Editing a nanobody against an Acinetobacter LprI-domain protein

The starting design was a 121-residue nanobody set against a largely helical surface of its target, the lysozyme inhibitor LprI N-terminal domain-containing protein from Acinetobacter. All structures and binding outcomes here were computed, and none was measured.

Target sequence: MLFLSISHAGNINNFRENYVNLSDAYFKSLDDQIQFEYGLKGKEKSNLEQLEAKQKECLVEKSKMNLHQLIIDRYSAYQRYMQDTDEIIQTKNEFKLNQNTAQEHYLALKNELKKTQFSC

Starting nanobody: QVQLVESGGGVVQPGRSLRLSCAASGFTLRYSRMGWYRQAPGKQRELVASISLLGGTTNYADSVKGRFTISRDNSKNTMYLQMNSLKPEDTAVYYCAKRSYDIFRGAEFYWGQGTQVTVSS

Numbering is sequential along each chain and follows no antibody scheme. The binder's CDR3 made much of the initial interface: Arg99 paired with target Asp31, Tyr101 lay against target Tyr26 and Phe27, and Ile103 sat among target His68, Gln90, Glu94, Phe95 and Asn98. CDR1 and CDR2 met the target around its Tyr81 to Glu87 stretch, while the framework touched target Asp31, Gln35 and Tyr38.

1. I looked first at glycine in place of Leu54 in CDR2, with valine in place of Ile103 in CDR3. The predicted call was no real change in binding. Gly54 gave up the leucine's contact with target Tyr81. Val103 stayed against target Gln90, Phe95 and Asn98 and added a backbone hydrogen bond to the last, but no longer reached His68 or Glu94. The starting sequence remained the working design.

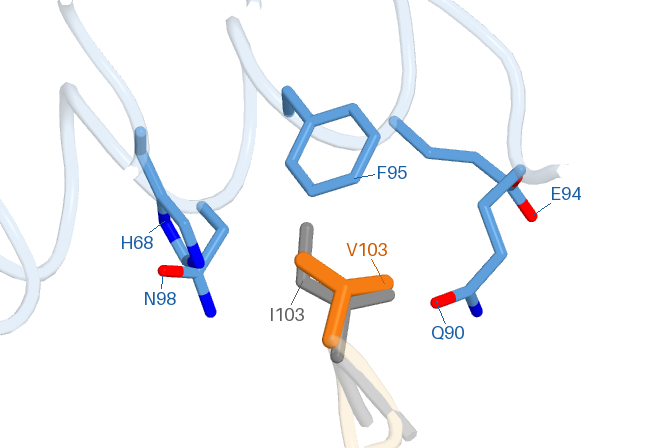
Valine (orange) in place of binder Ile103 (gray), with target His68, Gln90, Glu94, Phe95 and Asn98 in blue. Each close-up shows one of several predicted models, with close polar atoms joined by dashes; only those that persist from model to model count as bonds in the text.

2. As I read the prediction, tyrosine in place of Arg33 in CDR1, with valine in place of Ile103, was a large gain for binding. The arginine had bonded to target Tyr19 and Glu87. In a shifted pose, the tyrosine kept the contact with target Phe27, lay against Asp24 and hydrogen-bonded to Asp31. Val103 occupied much the same site as the isoleucine. An aromatic ring tipped with a hydroxyl plausibly suited that helix face, though neither edit was tested alone. Both entered the working design.

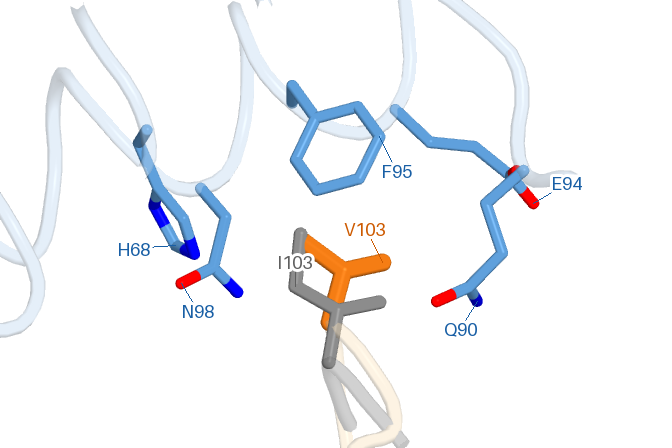
Valine in place of binder Ile103, among target His68, Gln90, Glu94, Phe95 and Asn98.

3. For binding to the target, glycine in place of Leu53 in CDR2 was predicted to be beneficial. The leucine's contacts with target Val20, Ser23 and Phe27 disappeared, while the backbone hydrogen bond to target Asp24 survived. Binder Tyr33 gained packing against target Lys28 and Asp31, and binder Tyr31 moved from target Asp84 to Arg16. Removing bulk may have let the loops settle closer to the helix. Gly53 was carried forward.

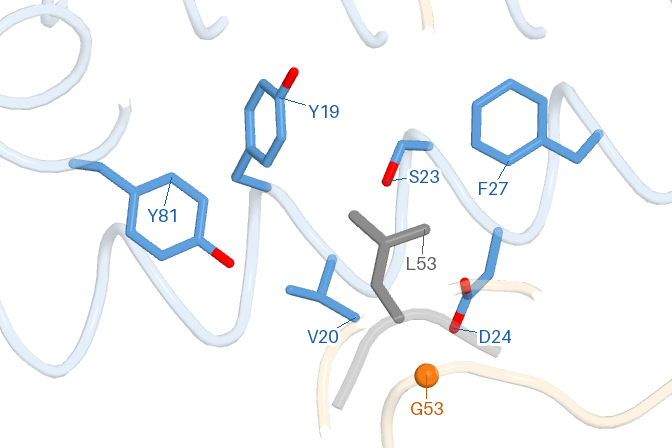
Glycine in place of binder Leu53, near target Val20, Ser23, Asp24 and Phe27.

4. According to the prediction, the variant with asparagine in place of Tyr31 in CDR1 bound about as well as the working design. The tyrosine had rested on target Arg16, whereas the asparagine only grazed Arg16, Val20 and Tyr81. The backbone of binder Gln1 picked up a hydrogen bond to target Asp86. Either the ring contributed little or that bond made up for it. Tyr31 stayed.

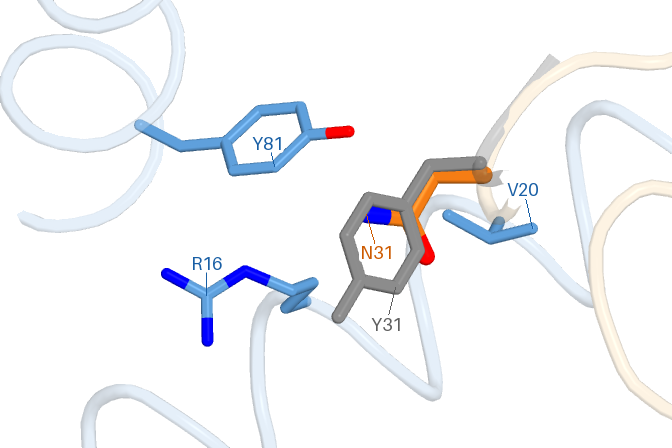
Asparagine in place of binder Tyr31, with target Arg16, Val20 and Tyr81.

5. Carrying aspartate in place of Asn59 in CDR2, the binder was impaired in predicted binding relative to the working design. The asparagine had lain against target Lys28 and hydrogen-bonded to Gln35. Aspartate made a salt bridge with that lysine, but lost the hydrogen bond and brought a negative charge close to target Asp32. Those costs probably outweighed the new ion pair, and the edit was dropped.

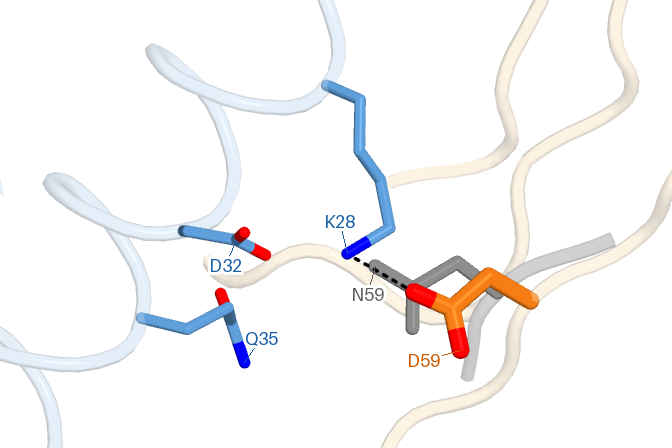
Aspartate in place of binder Asn59, with target Lys28, Asp32 and Gln35.

6. Next I looked at lysine in place of Leu54, and the predicted call was that it did little to binding. Packing against target Glu17 and Val20 gave way to a salt bridge with Glu17 and a hydrogen bond to Asn21, and the backbone bond to target Asp24 persisted. Elsewhere, binder Glu46 lost its hydrogen bond to target Tyr38. The exchange seemed roughly even, and Leu54 was retained.

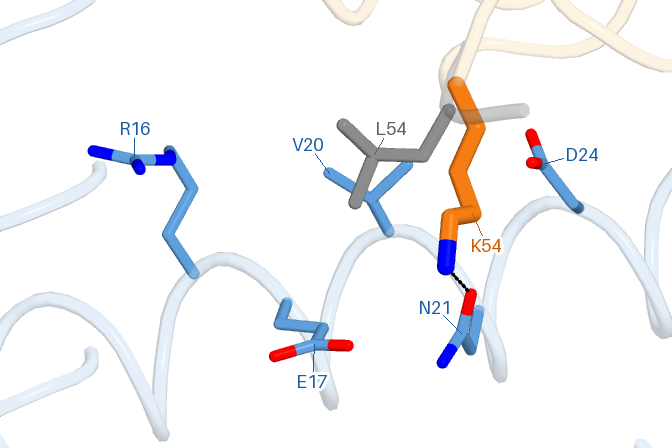
Lysine in place of binder Leu54, beside target Glu17, Val20, Asn21 and Asp24.

7. The way I saw it, serine in place of Tyr31 with proline in place of Asn59 was a large loss for predicted binding. Ser31 touched target Thr85 instead of Arg16, and Pro59 held neither target Lys28 nor Gln35. Binder Tyr33 also lost its packing on target Asp24 and Lys28 and its hydrogen bond to Asp31. Proline cannot donate a hydrogen bond and may have distorted the backbone, but the two edits could not be separated. Neither was kept.

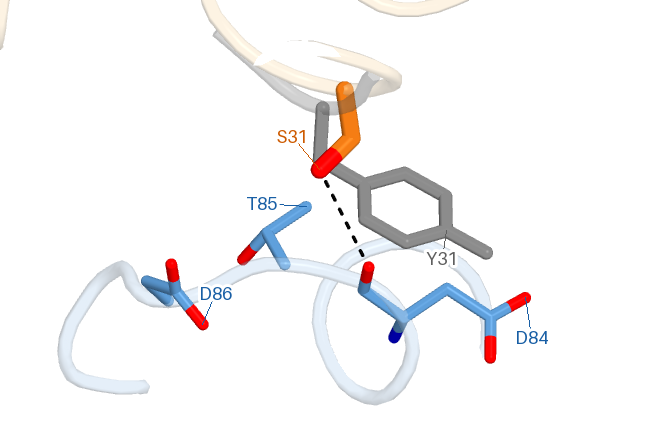
Serine in place of binder Tyr31, with the old binder laid onto the new pose near target Asp84, Thr85 and Asp86.

8. For modelled binding, arginine in place of both Gly53 and Val103 was severely detrimental. The glycine had bonded through its backbone to target Asp24, and the valine had nestled among target Gln90, Glu94, Phe95 and Asn98. The variant could not be placed reliably on the target, so its contacts could not be interpreted. I suspect long, charged side chains overfilled one or both sites. The working design stood.

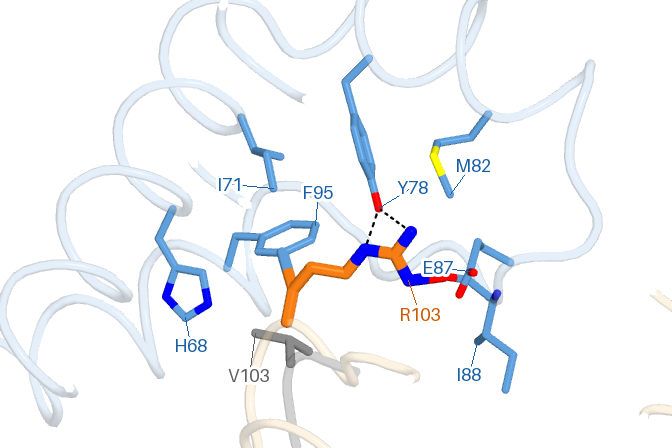
Arginine in place of binder Val103, with target residues including His68, Glu87 and Phe95.

9. By the prediction, the variant with threonine in place of Ser100 and isoleucine in place of Val103, both in CDR3, bound much like the working design. Thr100 hydrogen-bonded to target Glu87, which the serine had only brushed, and Ile103 reproduced the valine's contacts. Binder Asn59 and Tyr101 lost packing on target Lys28 and Leu67, respectively. Position 103 appeared to accept either branched side chain. Neither edit was adopted.

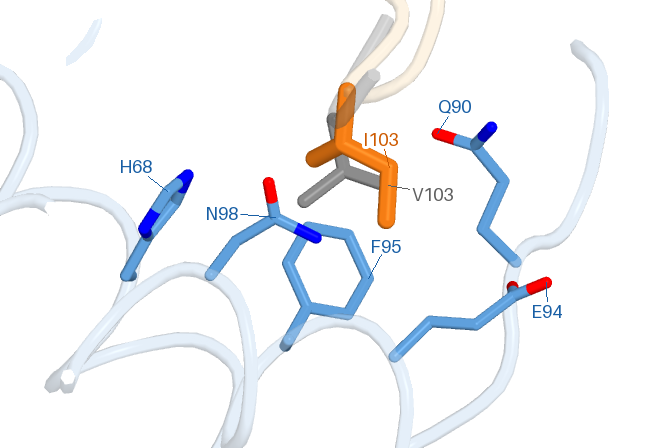
Isoleucine in place of binder Val103, among target His68, Gln90, Glu94, Phe95 and Asn98.

10. With arginine in place of Ser50 in CDR2, the binder was essentially unchanged in computed binding. The serine had scarcely reached target Asp31, and the arginine only skimmed Lys28 and Asp31, forming no salt bridge. Binder Gln1, Val2 and Gly26 gained contacts with target Asp86, while the framework lost contacts with target Asp31 and Tyr38. These changes may have cancelled. Ser50 stayed.

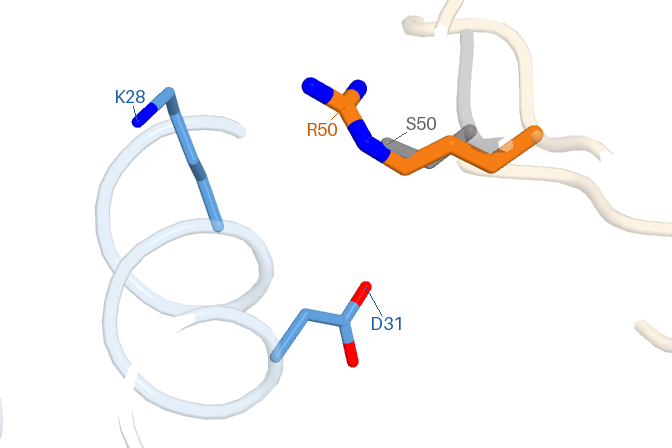
Arginine in place of binder Ser50, near target Lys28 and Asp31.

11. I then looked at aspartate in place of Leu54, with tyrosine in place of Asp102 in CDR3. The predicted call was no appreciable effect. Asp54 lost the leucine's packing and backbone bond and sat near the like charge of target Asp24. Tyr102 lay against target Ile88, where the aspartate had merely grazed Gln90. A gain in one loop could have masked a loss in the other. Both edits were left behind.

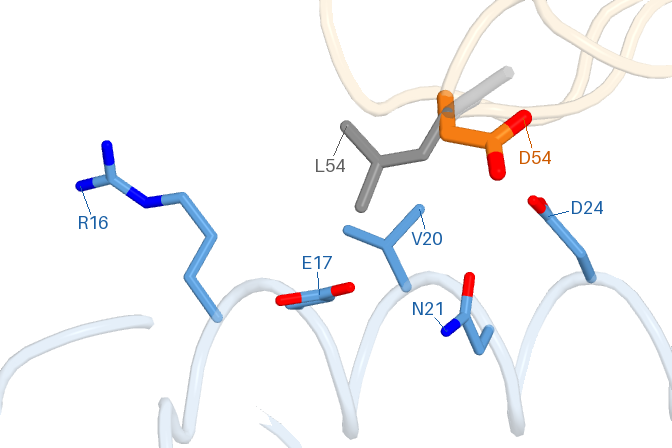
Aspartate in place of binder Leu54, with target Arg16, Glu17, Val20, Asn21 and Asp24.

12. On my reading, histidine in place of Tyr33 with aspartate in place of Ser50 was a loss for predicted binding. The tyrosine had spanned target Asp24, Phe27, Lys28 and Asp31, but histidine retained only Phe27. Asp50 found no lasting partner, and the framework hydrogen bonds to target Asp31 and Tyr38 were lost. The smaller ring, an added acid near an acidic surface, or both could have been responsible. The variant was set aside.

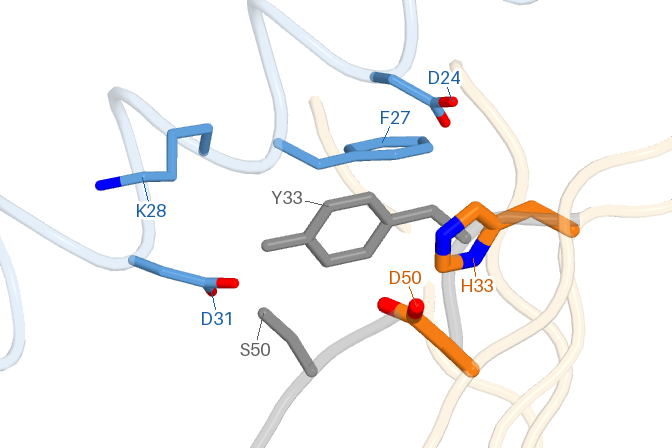
Histidine in place of binder Tyr33 and aspartate in place of Ser50, with target Asp24, Phe27, Lys28 and Asp31.

13. For binding to the target, isoleucine in place of Ser100 with phenylalanine in place of Ala107, both in CDR3, was predicted to be strongly detrimental. Ile100 lacked even the serine's light contacts, and Phe107 lay on target Leu30, whereas the alanine had met Phe27. Binder Tyr33 lost packing on target Lys28 and Asp31, as did binder Leu47 on target Gln35. The added bulk may have levered the binder away from the helix. Neither edit went forward.

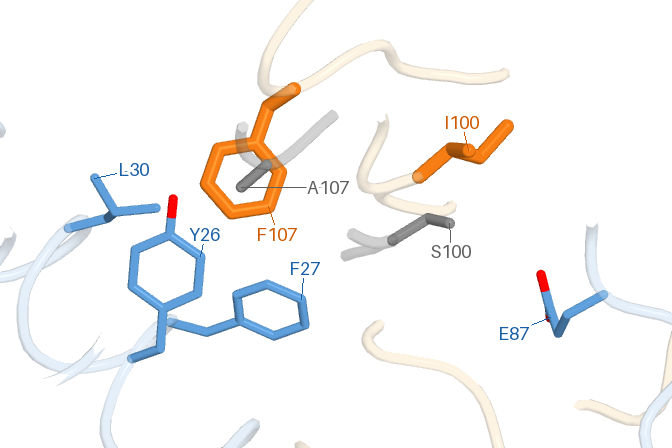
Phenylalanine in place of binder Ala107 and isoleucine in place of Ser100, with target Tyr26, Phe27, Leu30 and Glu87.

14. According to the prediction, the variant with tryptophan in place of Tyr101 and glutamine in place of Gly106, both in CDR3, bound worse than the working design. Tryptophan kept target Tyr26 and Leu67 and reached Tyr19, Ile71 and Phe95, but gave up Phe27 and the hydrogen bond to His68. Gln106 made no stable contact. Binder Val103 lost its bond to target Gln90 and its packing on Glu94 and Phe95, so the larger ring may have displaced it. Both edits were discarded.

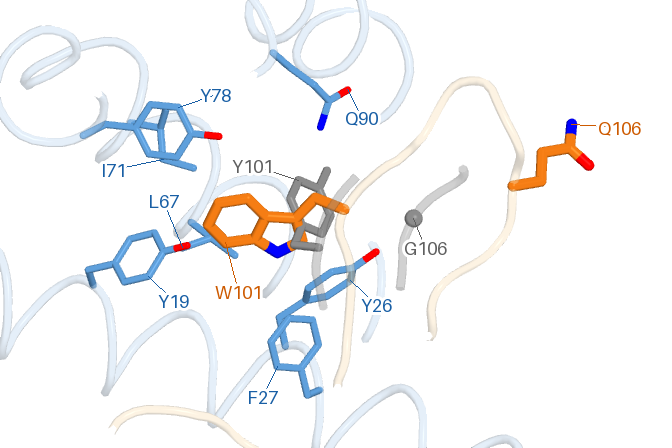
Tryptophan in place of binder Tyr101 and glutamine in place of Gly106, with target Tyr19, Tyr26, Phe27, Leu67 and Ile71.

15. Carrying glutamate in place of Gly53 and leucine in place of Ser100, the binder was greatly impaired in predicted binding. Glu53 hydrogen-bonded to target Tyr81, and the backbone bond to target Asp24 was gone. So was the packing that binder Tyr31 and Tyr33 had gained when glycine arrived. Leu100, like the serine, only brushed target Phe27 and Glu87. The contacts pointed toward crowding at position 53 without proving it. The working design was retained.

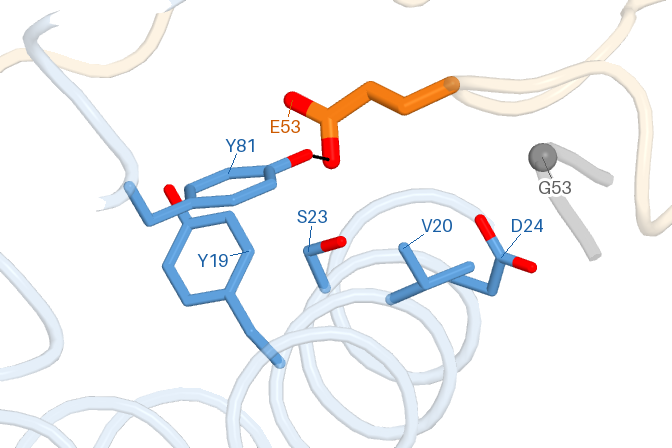
Glutamate in place of binder Gly53, with target Tyr19, Val20, Ser23, Asp24 and Tyr81.

16. I looked at serine in place of Tyr33 together with isoleucine in place of Arg99 in CDR3. The predicted call was reduced binding. Ser33 hardly reached target Asp24 and Phe27, while Ile99 kept Phe27 but could not replace the salt bridge to Asp31. Binder Tyr37 also lost its hydrogen bond to that aspartate. Stripping the carboxylate of these partners seemed a likely cause, and neither edit was kept.

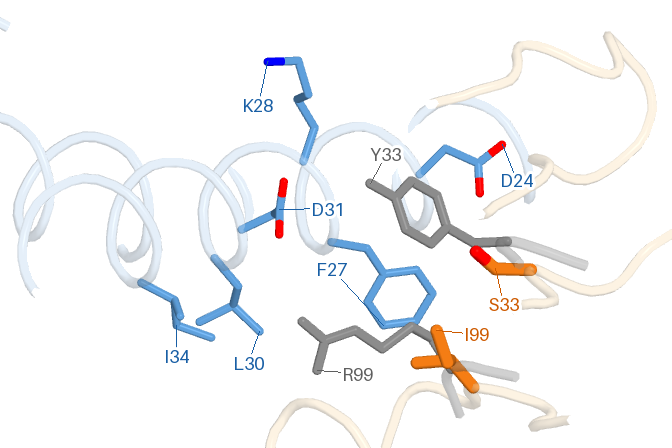
Serine in place of binder Tyr33 and isoleucine in place of Arg99, with target Asp24, Phe27, Lys28 and Asp31.

17. The way I read the prediction, leucine in place of Ser100 with isoleucine in place of Phe104, both in CDR3, was a gain for binding. Leu100 only grazed target Phe27, and Ile104 rested on target Glu94 as the phenylalanine had. Binder Val103 gained packing against target His68. The loop may have seated a little differently, but the contacts did not really explain the gain or assign it to either edit. Both joined the working design.

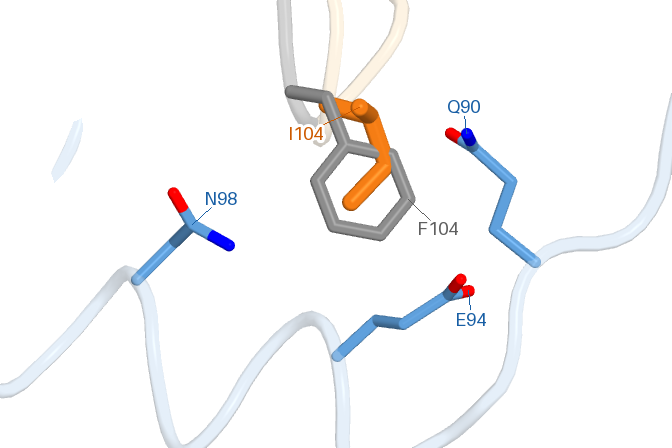
Isoleucine in place of binder Phe104, near target Gln90, Glu94 and Asn98.

18. For predicted binding, aspartate in place of Asn59 was detrimental in this updated background too. It again exchanged the hydrogen bond to target Gln35 for a salt bridge with Lys28, close to the negative charge of Asp32. Binder Ala107 also lost contact with target Phe27. The repeat strengthened the inference that this site prefers a neutral amide to an acid. Asn59 stayed.

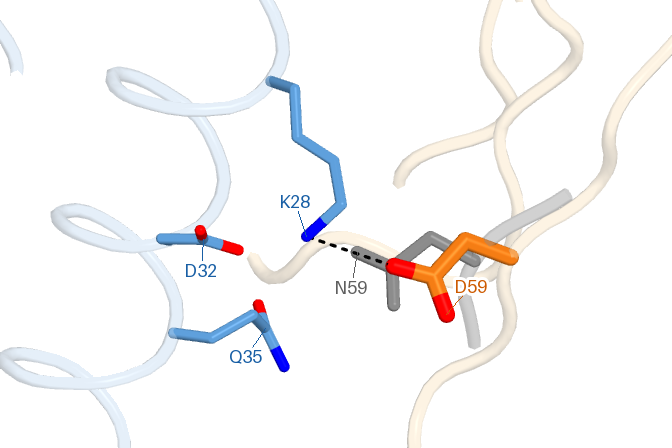
Aspartate in place of binder Asn59, beside target Lys28, Asp32 and Gln35.

The best design overall was variant 17, which differed from the start by Tyr33, Gly53, Leu100, Val103 and Ile104. It was predicted to bind far better than the starting nanobody, and its interface was modelled with confidence.

Final sequence: QVQLVESGGGVVQPGRSLRLSCAASGFTLRYSYMGWYRQAPGKQRELVASISGLGGTTNYADSVKGRFTISRDNSKNTMYLQMNSLKPEDTAVYYCAKRLYDVIRGAEFYWGQGTQVTVSS

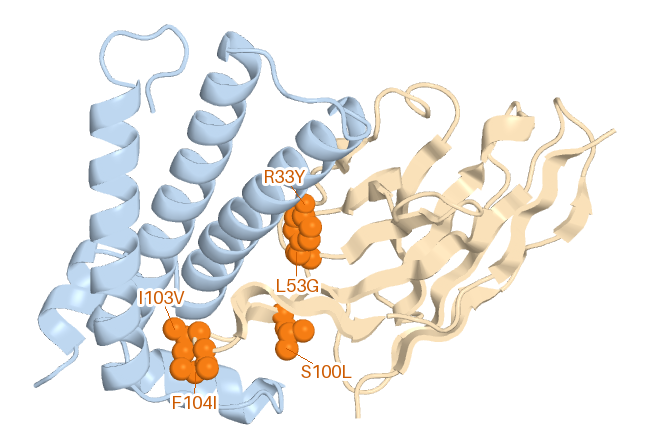
The whole final complex, with the target in pale blue, the binder in pale orange and the side chains that differ from the start as orange spheres.

The predictions favored a binder seated closely on the target helix bearing Asp24, Phe27, Lys28 and Asp31. Tyrosine at binder position 33 covered all four, and it joined binder Tyr37 and Arg99 in bonding to target Asp31. Glycine was preferred at binder position 53, where the backbone met target Asp24, and it was the only edit to improve predicted binding when tried alone. At binder position 59, neutral asparagine linked target Lys28 and Gln35.

In CDR3, the favored arrangement had Tyr101 bonded to target His68, a branched aliphatic residue at 103 against target Phe95, and a small alanine at 107. Leu100 and Ile104 were favored as a pair. Binder position 54 seemed tolerant, and positions 31 and 50 each accepted a single substitution with little predicted effect.

The predictions argued most clearly against an acid at binder position 59, despite its salt bridge. On the weaker evidence of paired edits, they also disfavored long charged side chains at 53, smaller residues at 33, proline at 59, loss of arginine at 99, and extra bulk at 101, 103 or 107. Across these variants, a new local contact seldom helped predicted binding when the binder's hold on that helix loosened.